# Designing a nanobody against a nucleoside triphosphate pyrophosphatase

Target, a nucleoside triphosphate pyrophosphatase from Actinomycetota: MSFPVILASASPARLMLLRSQNIKPIVIASEINEKEIEAQYKNSATEVIVKVLSIAKANYVLNNNVSLNNGILIAADSMLEFNSQSLGKPLNAENAIARWQQMRGKTGILHTGHTVIRLDNKQTITRVISTKVEFANVDDQEILDYVATTEPLYVAGAFTIDSLGAAFVKQVHGDHSNVVGLSLPALREIVRELGLSWTSLWEMA

Starting nanobody, numbered sequentially along its chain: QVQLQESGGGLVQPGGSLRLSCAASGSISLFYGMGWYRQPPGKQREWVATISSDGETGYADSVKGRFAISRDNAKNTVYLQMNDLKPEDTAVYYCNADEYGRASWGQGTQVTVSS

In silico complex, binder last:
Amino acid sequence: MSFPVILASASPARLMLLRSQNIKPIVIASEINEKEIEAQYKNSATEVIVKVLSIAKANYVLNNNVSLNNGILIAADSMLEFNSQSLGKPLNAENAIARWQQMRGKTGILHTGHTVIRLDNKQTITRVISTKVEFANVDDQEILDYVATTEPLYVAGAFTIDSLGAAFVKQVHGDHSNVVGLSLPALREIVRELGLSWTSLWEMA
Amino acid sequence: QVQLQESGGGLVQPGGSLRLSCAASGSISLFYGMGWYRQPPGKQREWVATISSDGETGYADSVKGRFAISRDNAKNTVYLQMNDLKPEDTAVYYCNADEYGRASWGQGTQVTVSS
């Protein structure tokens, strides 16, 4: 039996990141009202918002799954900070087009809040990782074509760096996996701070 | 590639309700999101509602307060509850899914709002 890892996130990108590390998490998605929490923190820095949301997701899954007493639980939330605004998912084509028209040729900061709970003792570590992203000067037709794929509608900041949006990112300054959805270097540090080995999370051969 | 199958369309009187279903051939927990679009007679396809993998929803202004999108990961199905239907809601309704950068479309289901 592998060391239990619970992913308290519905993000396909986060699941694929962990799987790329030979970690096979059990996905238990949070059912928190993210928009209500964001509204409570509407005047807060983006780092605060993703921190609060990652904590809320972790606590929701822990409190609603009382039999979880072994392994670790990982929750996360990501938002793009652009022009001093916190940007989540566009959810429709009009919003995605408008965001790309503003972002092209400019720089944003991708913030990801991480909350990790060691389930046997409930020790909890929360860490926000921030990564600067420079966008290519994407032309009008490229924006329309990208948005037509529907991909940018469902991801924070209206882009993916690990799929179709990769060509529209000019440069990432720092932690690449953080932009995808989880900072793997930060997760490794957190796991060690919880008294565990990162490699002990790998699926047994 | 996931296959999508819409159902639940039909003829309904103005003010009535219908519930559309979109069944996926694979696990929708792996999708970035799913949505409903519609094509009214003689018009271009237009957005109706979307739902992300974490349950965040968006609605076109013309349907806000009348339509509700939801999903059931266990049944690999997305629903559109349509209330207070109007003749303007007459269209072929299409389900869409984004499977990690790969979009899929259903065949569509006809909704007709007429007395």

All structures and outcomes here are computed predictions that no experiment has checked.

## CDR1 and CDR2 near target Tyr154 and Lys89

Problem: Does mutating tyrosine 32 to phenylalanine, isoleucine 51 to proline and serine 52 to asparagine do anything to binding at all?

Solution: Yes, it is predicted to weaken it greatly. Originally, binder Tyr32 lies against target Pro12, Tyr154 and Val155, Ile51 grazes target Tyr154, and Ser52 meets target Lys89. The variant cannot be placed reliably, so its contacts explain nothing, although proline may distort the strand entering CDR2. The starting sequence remains the working design.

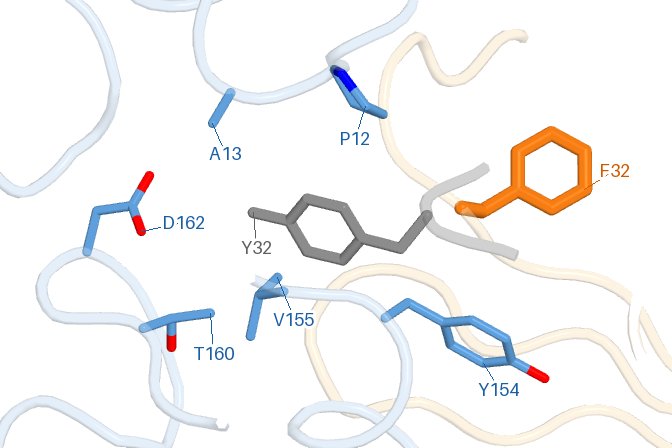
Tyrosine 32 to phenylalanine on the earlier pose, with the old side chain gray, the new one orange, and target residues including Pro12, Tyr154 and Val155 blue. The close-ups each come from a single predicted structure, whose polar contacts are dashed; only those that persist from model to model count as bonds in the text.

Problem: Which is predicted to bind more strongly, the working design or a variant with aspartate 54 to glutamate and glycine 58 to tryptophan?

Solution: The working design, by a wide predicted margin, so it stays. Its Asp54 forms a salt bridge with target Lys89. The variant docks differently, with Glu54 reaching target Asn137 and Lys170, and Trp58 against target Arg104, Gly105 and Asn137. The enlarged CDR2 side chains may fit the original site poorly.

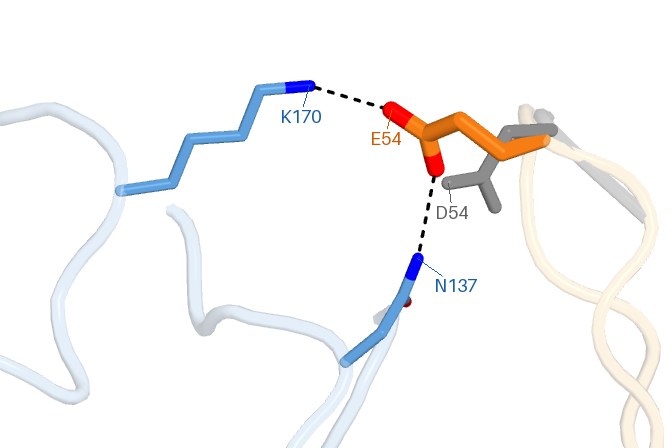
Aspartate 54 to glutamate near target Asn137 and Lys170, with the old binder laid onto the new pose.

Problem: Does modelled binding get worse or better with glycine 33 to glutamate and aspartate 54 to asparagine?

Solution: Much worse, the prediction says, and no dependable pose emerges. Binder Gly33 lies just within reach of target Tyr154, where glutamate may lack room, while asparagine removes the charge that pairs with target Lys89. Either could be responsible, and both are dropped.

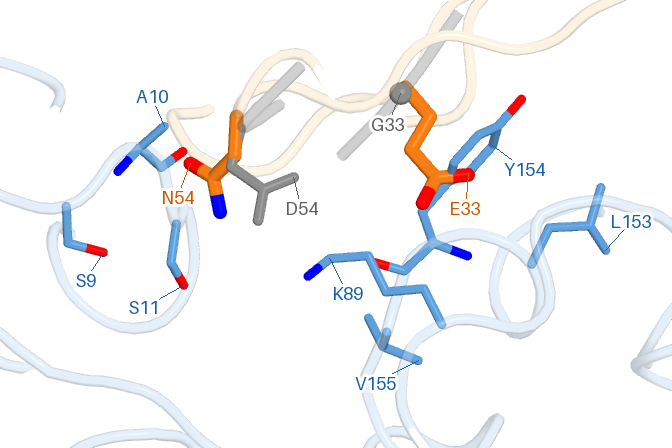
Glycine 33 to glutamate and aspartate 54 to asparagine on the earlier pose, near target Lys89 and Tyr154.

Problem: What is your best estimate: does tyrosine 32 to phenylalanine with glycine 58 to aspartate strengthen, weaken or preserve binding?

Solution: It strengthens it, by the computed estimate. Where binder Gly58 only brushes target Leu91, Asp58 rests against it and hydrogen-bonds to target Asn92. Binder Phe32 settles among the nonpolar target residues Pro12, Ala13 and Val155. Either the new polar anchor or the changed packing could help, and both mutations enter the working design.

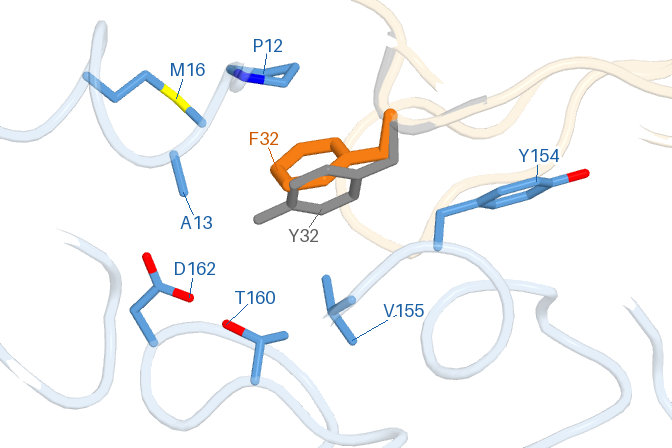
Tyrosine 32 to phenylalanine near target Pro12, Ala13 and Val155.

## The loops around target Thr150, Ala10 and Lys89

Problem: Is a variant with methionine 34 to phenylalanine and aspartate 98 to alanine expected to be a stronger or weaker binder than the working design?

Solution: A stronger binder, as modelled. In CDR3, Ala98 gives up aspartate's hydrogen bond to target Thr150 but still touches it and target Tyr154. Binder Asn96 now bonds to that threonine, and the backbones of binder Phe34 and Gly101 bond to target Tyr154 and Glu151, respectively. Removing a negative charge near that glutamate plausibly helps, though this variant cannot separate the mutations. Both are carried forward.

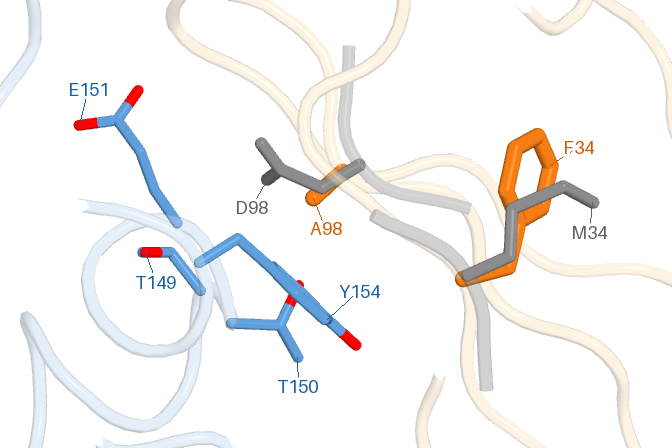
Aspartate 98 to alanine and methionine 34 to phenylalanine near target Thr150, Glu151 and Tyr154.

Problem: Is the target expected to be bound less tightly after phenylalanine 32 to glutamine, serine 52 to isoleucine and serine 53 to leucine?

Solution: Yes, far less tightly in the prediction, which finds no trustworthy arrangement. Glutamine removes the ring lying against target Pro12, Tyr154 and Val155. The bulkier CDR2 residues may crowd target Lys89 and cost binder Ser53's hydrogen bond to the backbone of target Ala10. None is kept.

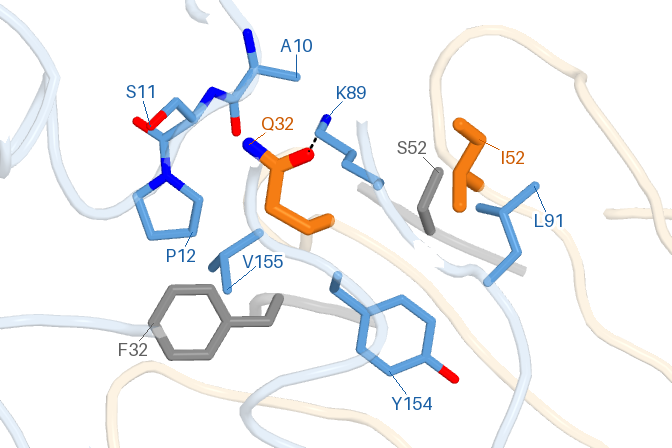
Phenylalanine 32 to glutamine and serine 52 to isoleucine near target Pro12, Lys89 and Tyr154.

Problem: Does aspartate 54 to tryptophan with glycine 101 to phenylalanine affect binding at all?

Solution: Yes, predicted binding weakens sharply, and both are discarded. Binder Trp54 touches target Ala10, Ser11 and Lys89 but cannot form the salt bridge. Binder Phe101 leans on target Ser163 and loses the backbone hydrogen bond to target Glu151. The added packing apparently fails to repay the lost polar contacts.

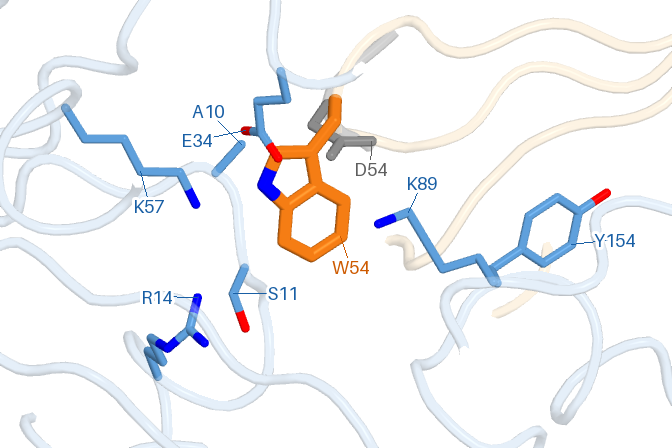
Aspartate 54 to tryptophan near target Ala10, Ser11 and Lys89.

Problem: Rank a variant with phenylalanine 32 to tyrosine and phenylalanine 34 to methionine against the working design: which has the stronger predicted binding?

Solution: Neither; their predicted binding looks equivalent, so the working design stands. Binder Tyr32 keeps the ring's contacts and adds target Thr160. Binder Met34 retains the hydrogen bond to target Tyr154, which uses the binder's backbone. Since both mutations restore starting residues, the earlier gains probably owe more to binder Asp58 and Ala98.

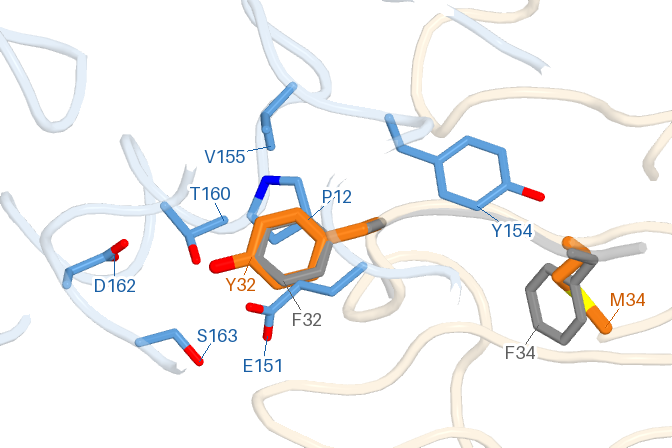
Phenylalanine 32 to tyrosine and phenylalanine 34 to methionine near target Pro12, Tyr154 and Thr160.

Problem: Is computed binding worse or better with phenylalanine 34 to proline, serine 52 to glutamine and glycine 101 to serine?

Solution: It is expected to be far worse, with no credible pose to interpret. Proline lacks an amide hydrogen and may disrupt the backbone bond to target Tyr154, while glutamine again enlarges binder position 52 beside target Lys89. The variant is set aside.

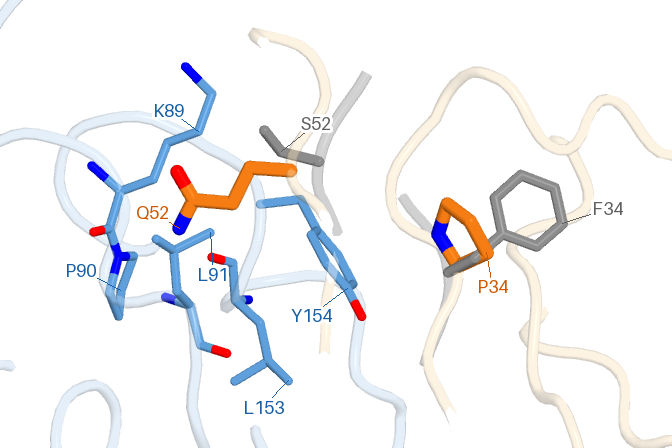
Serine 52 to glutamine and phenylalanine 34 to proline on the earlier pose, near target Lys89 and Tyr154.

## CDR3 and the target surface from Thr149 to Leu164

Problem: Would you estimate that tyrosine 100 to proline with alanine 103 to proline strengthens, weakens or preserves binding?

Solution: It weakens it, by this prediction. Binder Tyr100 hydrogen-bonds to target Asp162 and the backbone of target Ala13, whereas Pro100 hardly reaches the surface. Binder Pro103 gains packing against target Thr149, but binder Gly101 loses its bond to target Glu151. Losing the tyrosine or stiffening the loop could explain the decline, and neither proline is retained.

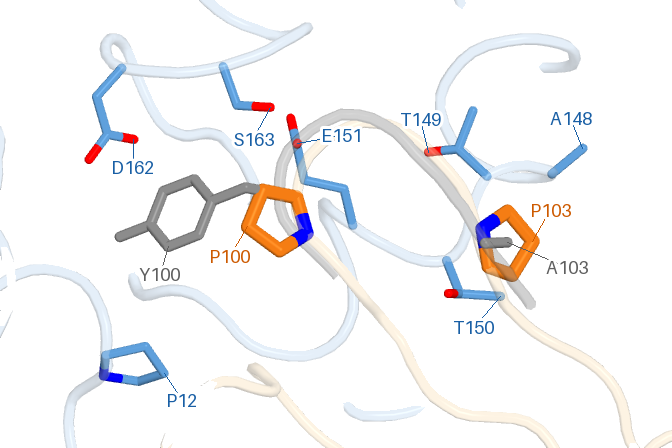
Tyrosine 100 to proline and alanine 103 to proline near target Thr149, Asp162 and Ser163.

Problem: Which better describes the prediction for a variant with phenylalanine 31 to valine and glycine 101 to leucine: a stronger binder or a weaker one?

Solution: Neither; it is predicted to bind equivalently and is not adopted. Binder position 31 only skims target Pro12 with either side chain. Binder Leu101 keeps the backbone bond to target Glu151 and adds nonpolar contact with target Leu164, perhaps offsetting the loop's lost hydrogen bonds to target Ser163 and Thr150.

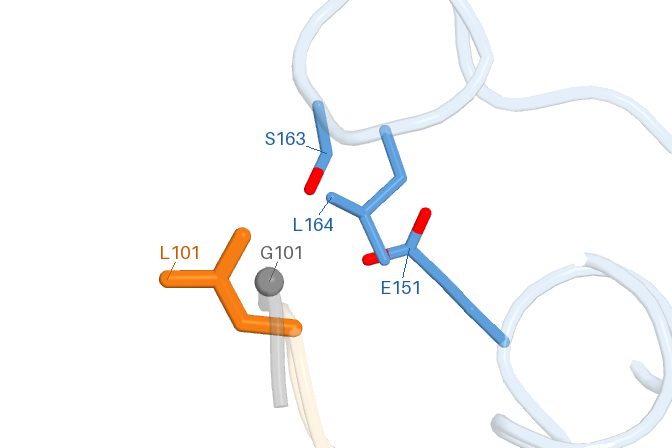
Glycine 101 to leucine near target Glu151, Ser163 and Leu164.

Problem: Is the target predicted to be held less tightly after serine 52 to tyrosine and alanine 98 to leucine?

Solution: Yes, much less tightly as computed, and the binder's placement becomes uncertain. Binder Ser52 already touches target Lys89, and binder Ala98 fits against target Thr150 and Tyr154, so either site may lack space for a larger residue. The working design is unchanged.

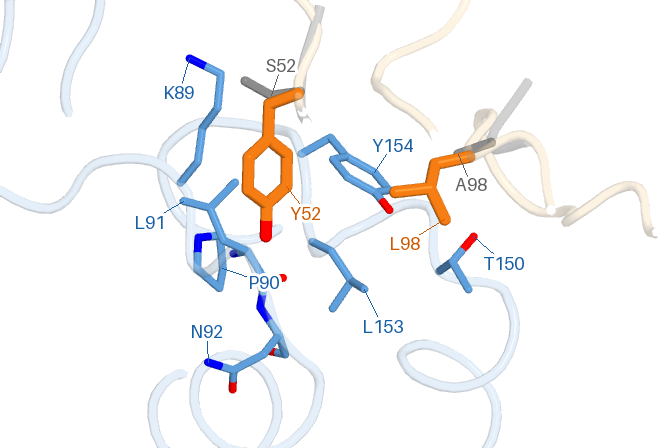
Serine 52 to tyrosine and alanine 98 to leucine on the earlier pose, near target Lys89, Thr150 and Tyr154.

Problem: Does phenylalanine 32 to tyrosine with glycine 101 to aspartate make any difference to binding?

Solution: Yes, it weakens modelled binding, and the pair is dropped. Binder Asp101 loses glycine's backbone bonds to target Glu151 and Ser163, and binder Asn96 loses its bond to target Thr150. Binder Tyr32 still packs well and is tolerated in an earlier variant, so suspicion falls on the aspartate, which target Glu151 and Asp162 may repel.

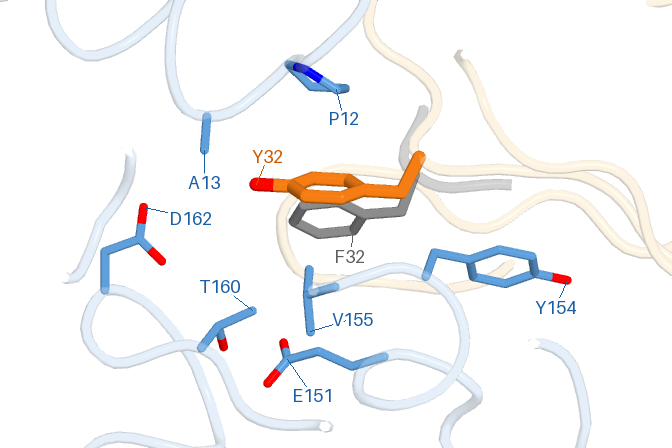
Phenylalanine 32 to tyrosine near target Pro12, Ala13, Tyr154 and Val155.

Problem: Which is expected to bind more strongly, the working design or a variant with serine 29 to alanine, serine 52 to alanine and glycine 101 to tyrosine?

Solution: The variant appears stronger in the prediction. Binder Tyr101 lies against target Ser163, keeps the backbone bond to it, and hydrogen-bonds to the backbone of target Asp162. Binder Ala52 preserves contact with target Lys89 without adding bulk. Binder Ala29 remains peripheral, but neighbouring Leu30 gains contact with target Pro12, as binder Tyr100 does with target Met16. The credit cannot be divided, and all three mutations join the working design.

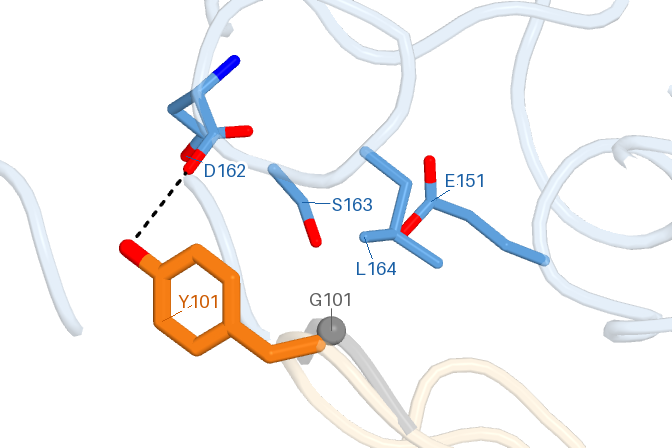
Glycine 101 to tyrosine near target Glu151, Asp162 and Ser163.

## CDR1 and CDR2 near target Pro12 and Leu91

Problem: Does modelled binding become worse or better with serine 53 to methionine and aspartate 54 to tyrosine?

Solution: Far worse, according to the prediction, so neither is kept. Binder Met53 spreads over target Ala10, Ser11 and Pro12, and binder Tyr54 hydrogen-bonds to target Ser9 and Ala10. However, position 54 loses its salt bridge to target Lys89, and binder Leu30 loses its packing against target Pro12, Leu15 and Met16. These losses seem to outweigh the new contacts.

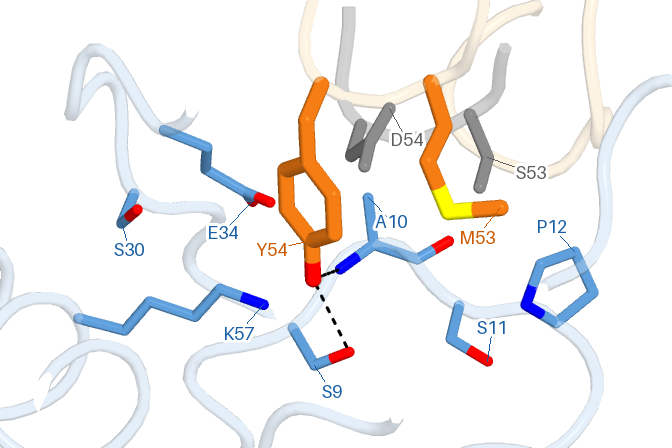
Serine 53 to methionine and aspartate 54 to tyrosine near target Ser9, Ala10, Pro12 and Glu34.

Problem: By your best estimate, does leucine 30 to alanine with threonine 50 to tyrosine strengthen, weaken or preserve binding?

Solution: It weakens it greatly, by the computed estimate. Binder Ala30 appears too short to cover the nonpolar helix face at target Pro12, Leu15 and Met16. Binder Tyr50 touches target Leu91, Asn92, Leu153 and Tyr154 but forfeits threonine's hydrogen bond to the Leu91 backbone. Either loss may matter, and neither mutation is adopted.

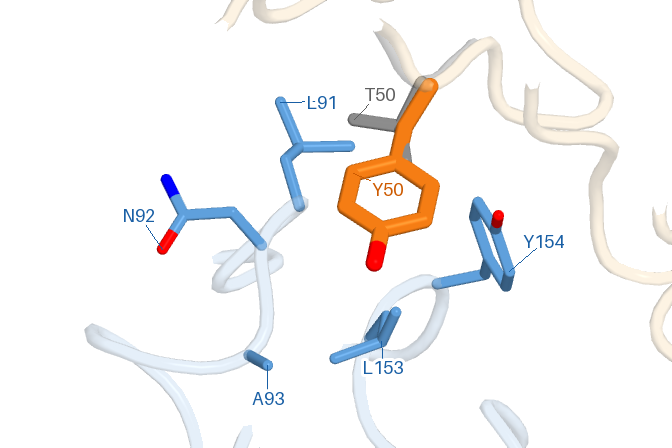
Threonine 50 to tyrosine near target Leu91, Asn92, Leu153 and Tyr154.

## The whole interface

The best design carries serine 29 to alanine, tyrosine 32 to phenylalanine, methionine 34 to phenylalanine, serine 52 to alanine, glycine 58 to aspartate, aspartate 98 to alanine and glycine 101 to tyrosine. It is predicted to bind far better than the starting nanobody, with a confidently modelled interface.

Final sequence: QVQLQESGGGLVQPGGSLRLSCAASGSIALFFGFGWYRQPPGKQREWVATIASDGETDYADSVKGRFAISRDNAKNTVYLQMNDLKPEDTAVYYCNAAEYYRASWGQGTQVTVSS

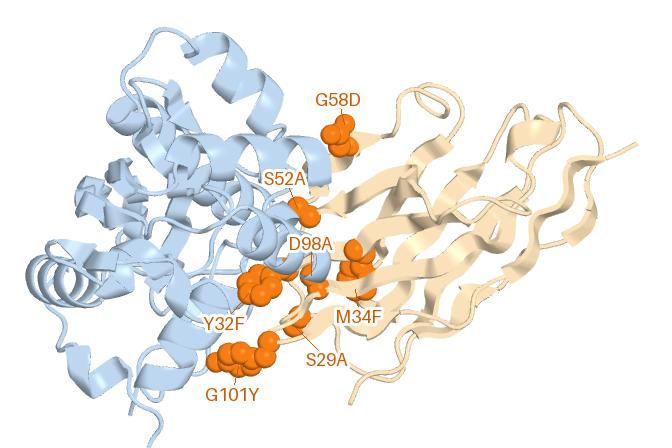
The final complex, with the target pale blue, the binder pale orange and side chains that differ from the start shown as orange spheres.

## What this target wants from a binder

Because the mutations come in groups, preferences at single positions are inferences. In CDR1, the predictions favor nonpolar cover: leucine at 30 against target Pro12, Leu15 and Met16, and phenylalanine or tyrosine at 32 against target Tyr154 and Val155. Position 34 bonds through its backbone and accepts methionine or phenylalanine.

In CDR2, they favor short side chains. Binder Thr50 and Ser53 hydrogen-bond to the target backbone, alanine or serine fits at 52, Asp54 pairs with target Lys89, and Asp58 bonds to target Asn92. In CDR3, they favor a small, uncharged alanine at 98 beside target Thr150 and Tyr154, with tyrosines at 100 and 101 engaging target Asp162 and Ser163.

The predictions disfavor variants that enlarge binder positions 50, 52 or 53, replace Asp54, introduce prolines in these loops, or put acidic residues at 33, 98 or 101. Extra contact from a bulky side chain is not expected to help when it costs the salt bridge or backbone hydrogen bonds that hold CDR2 to the target.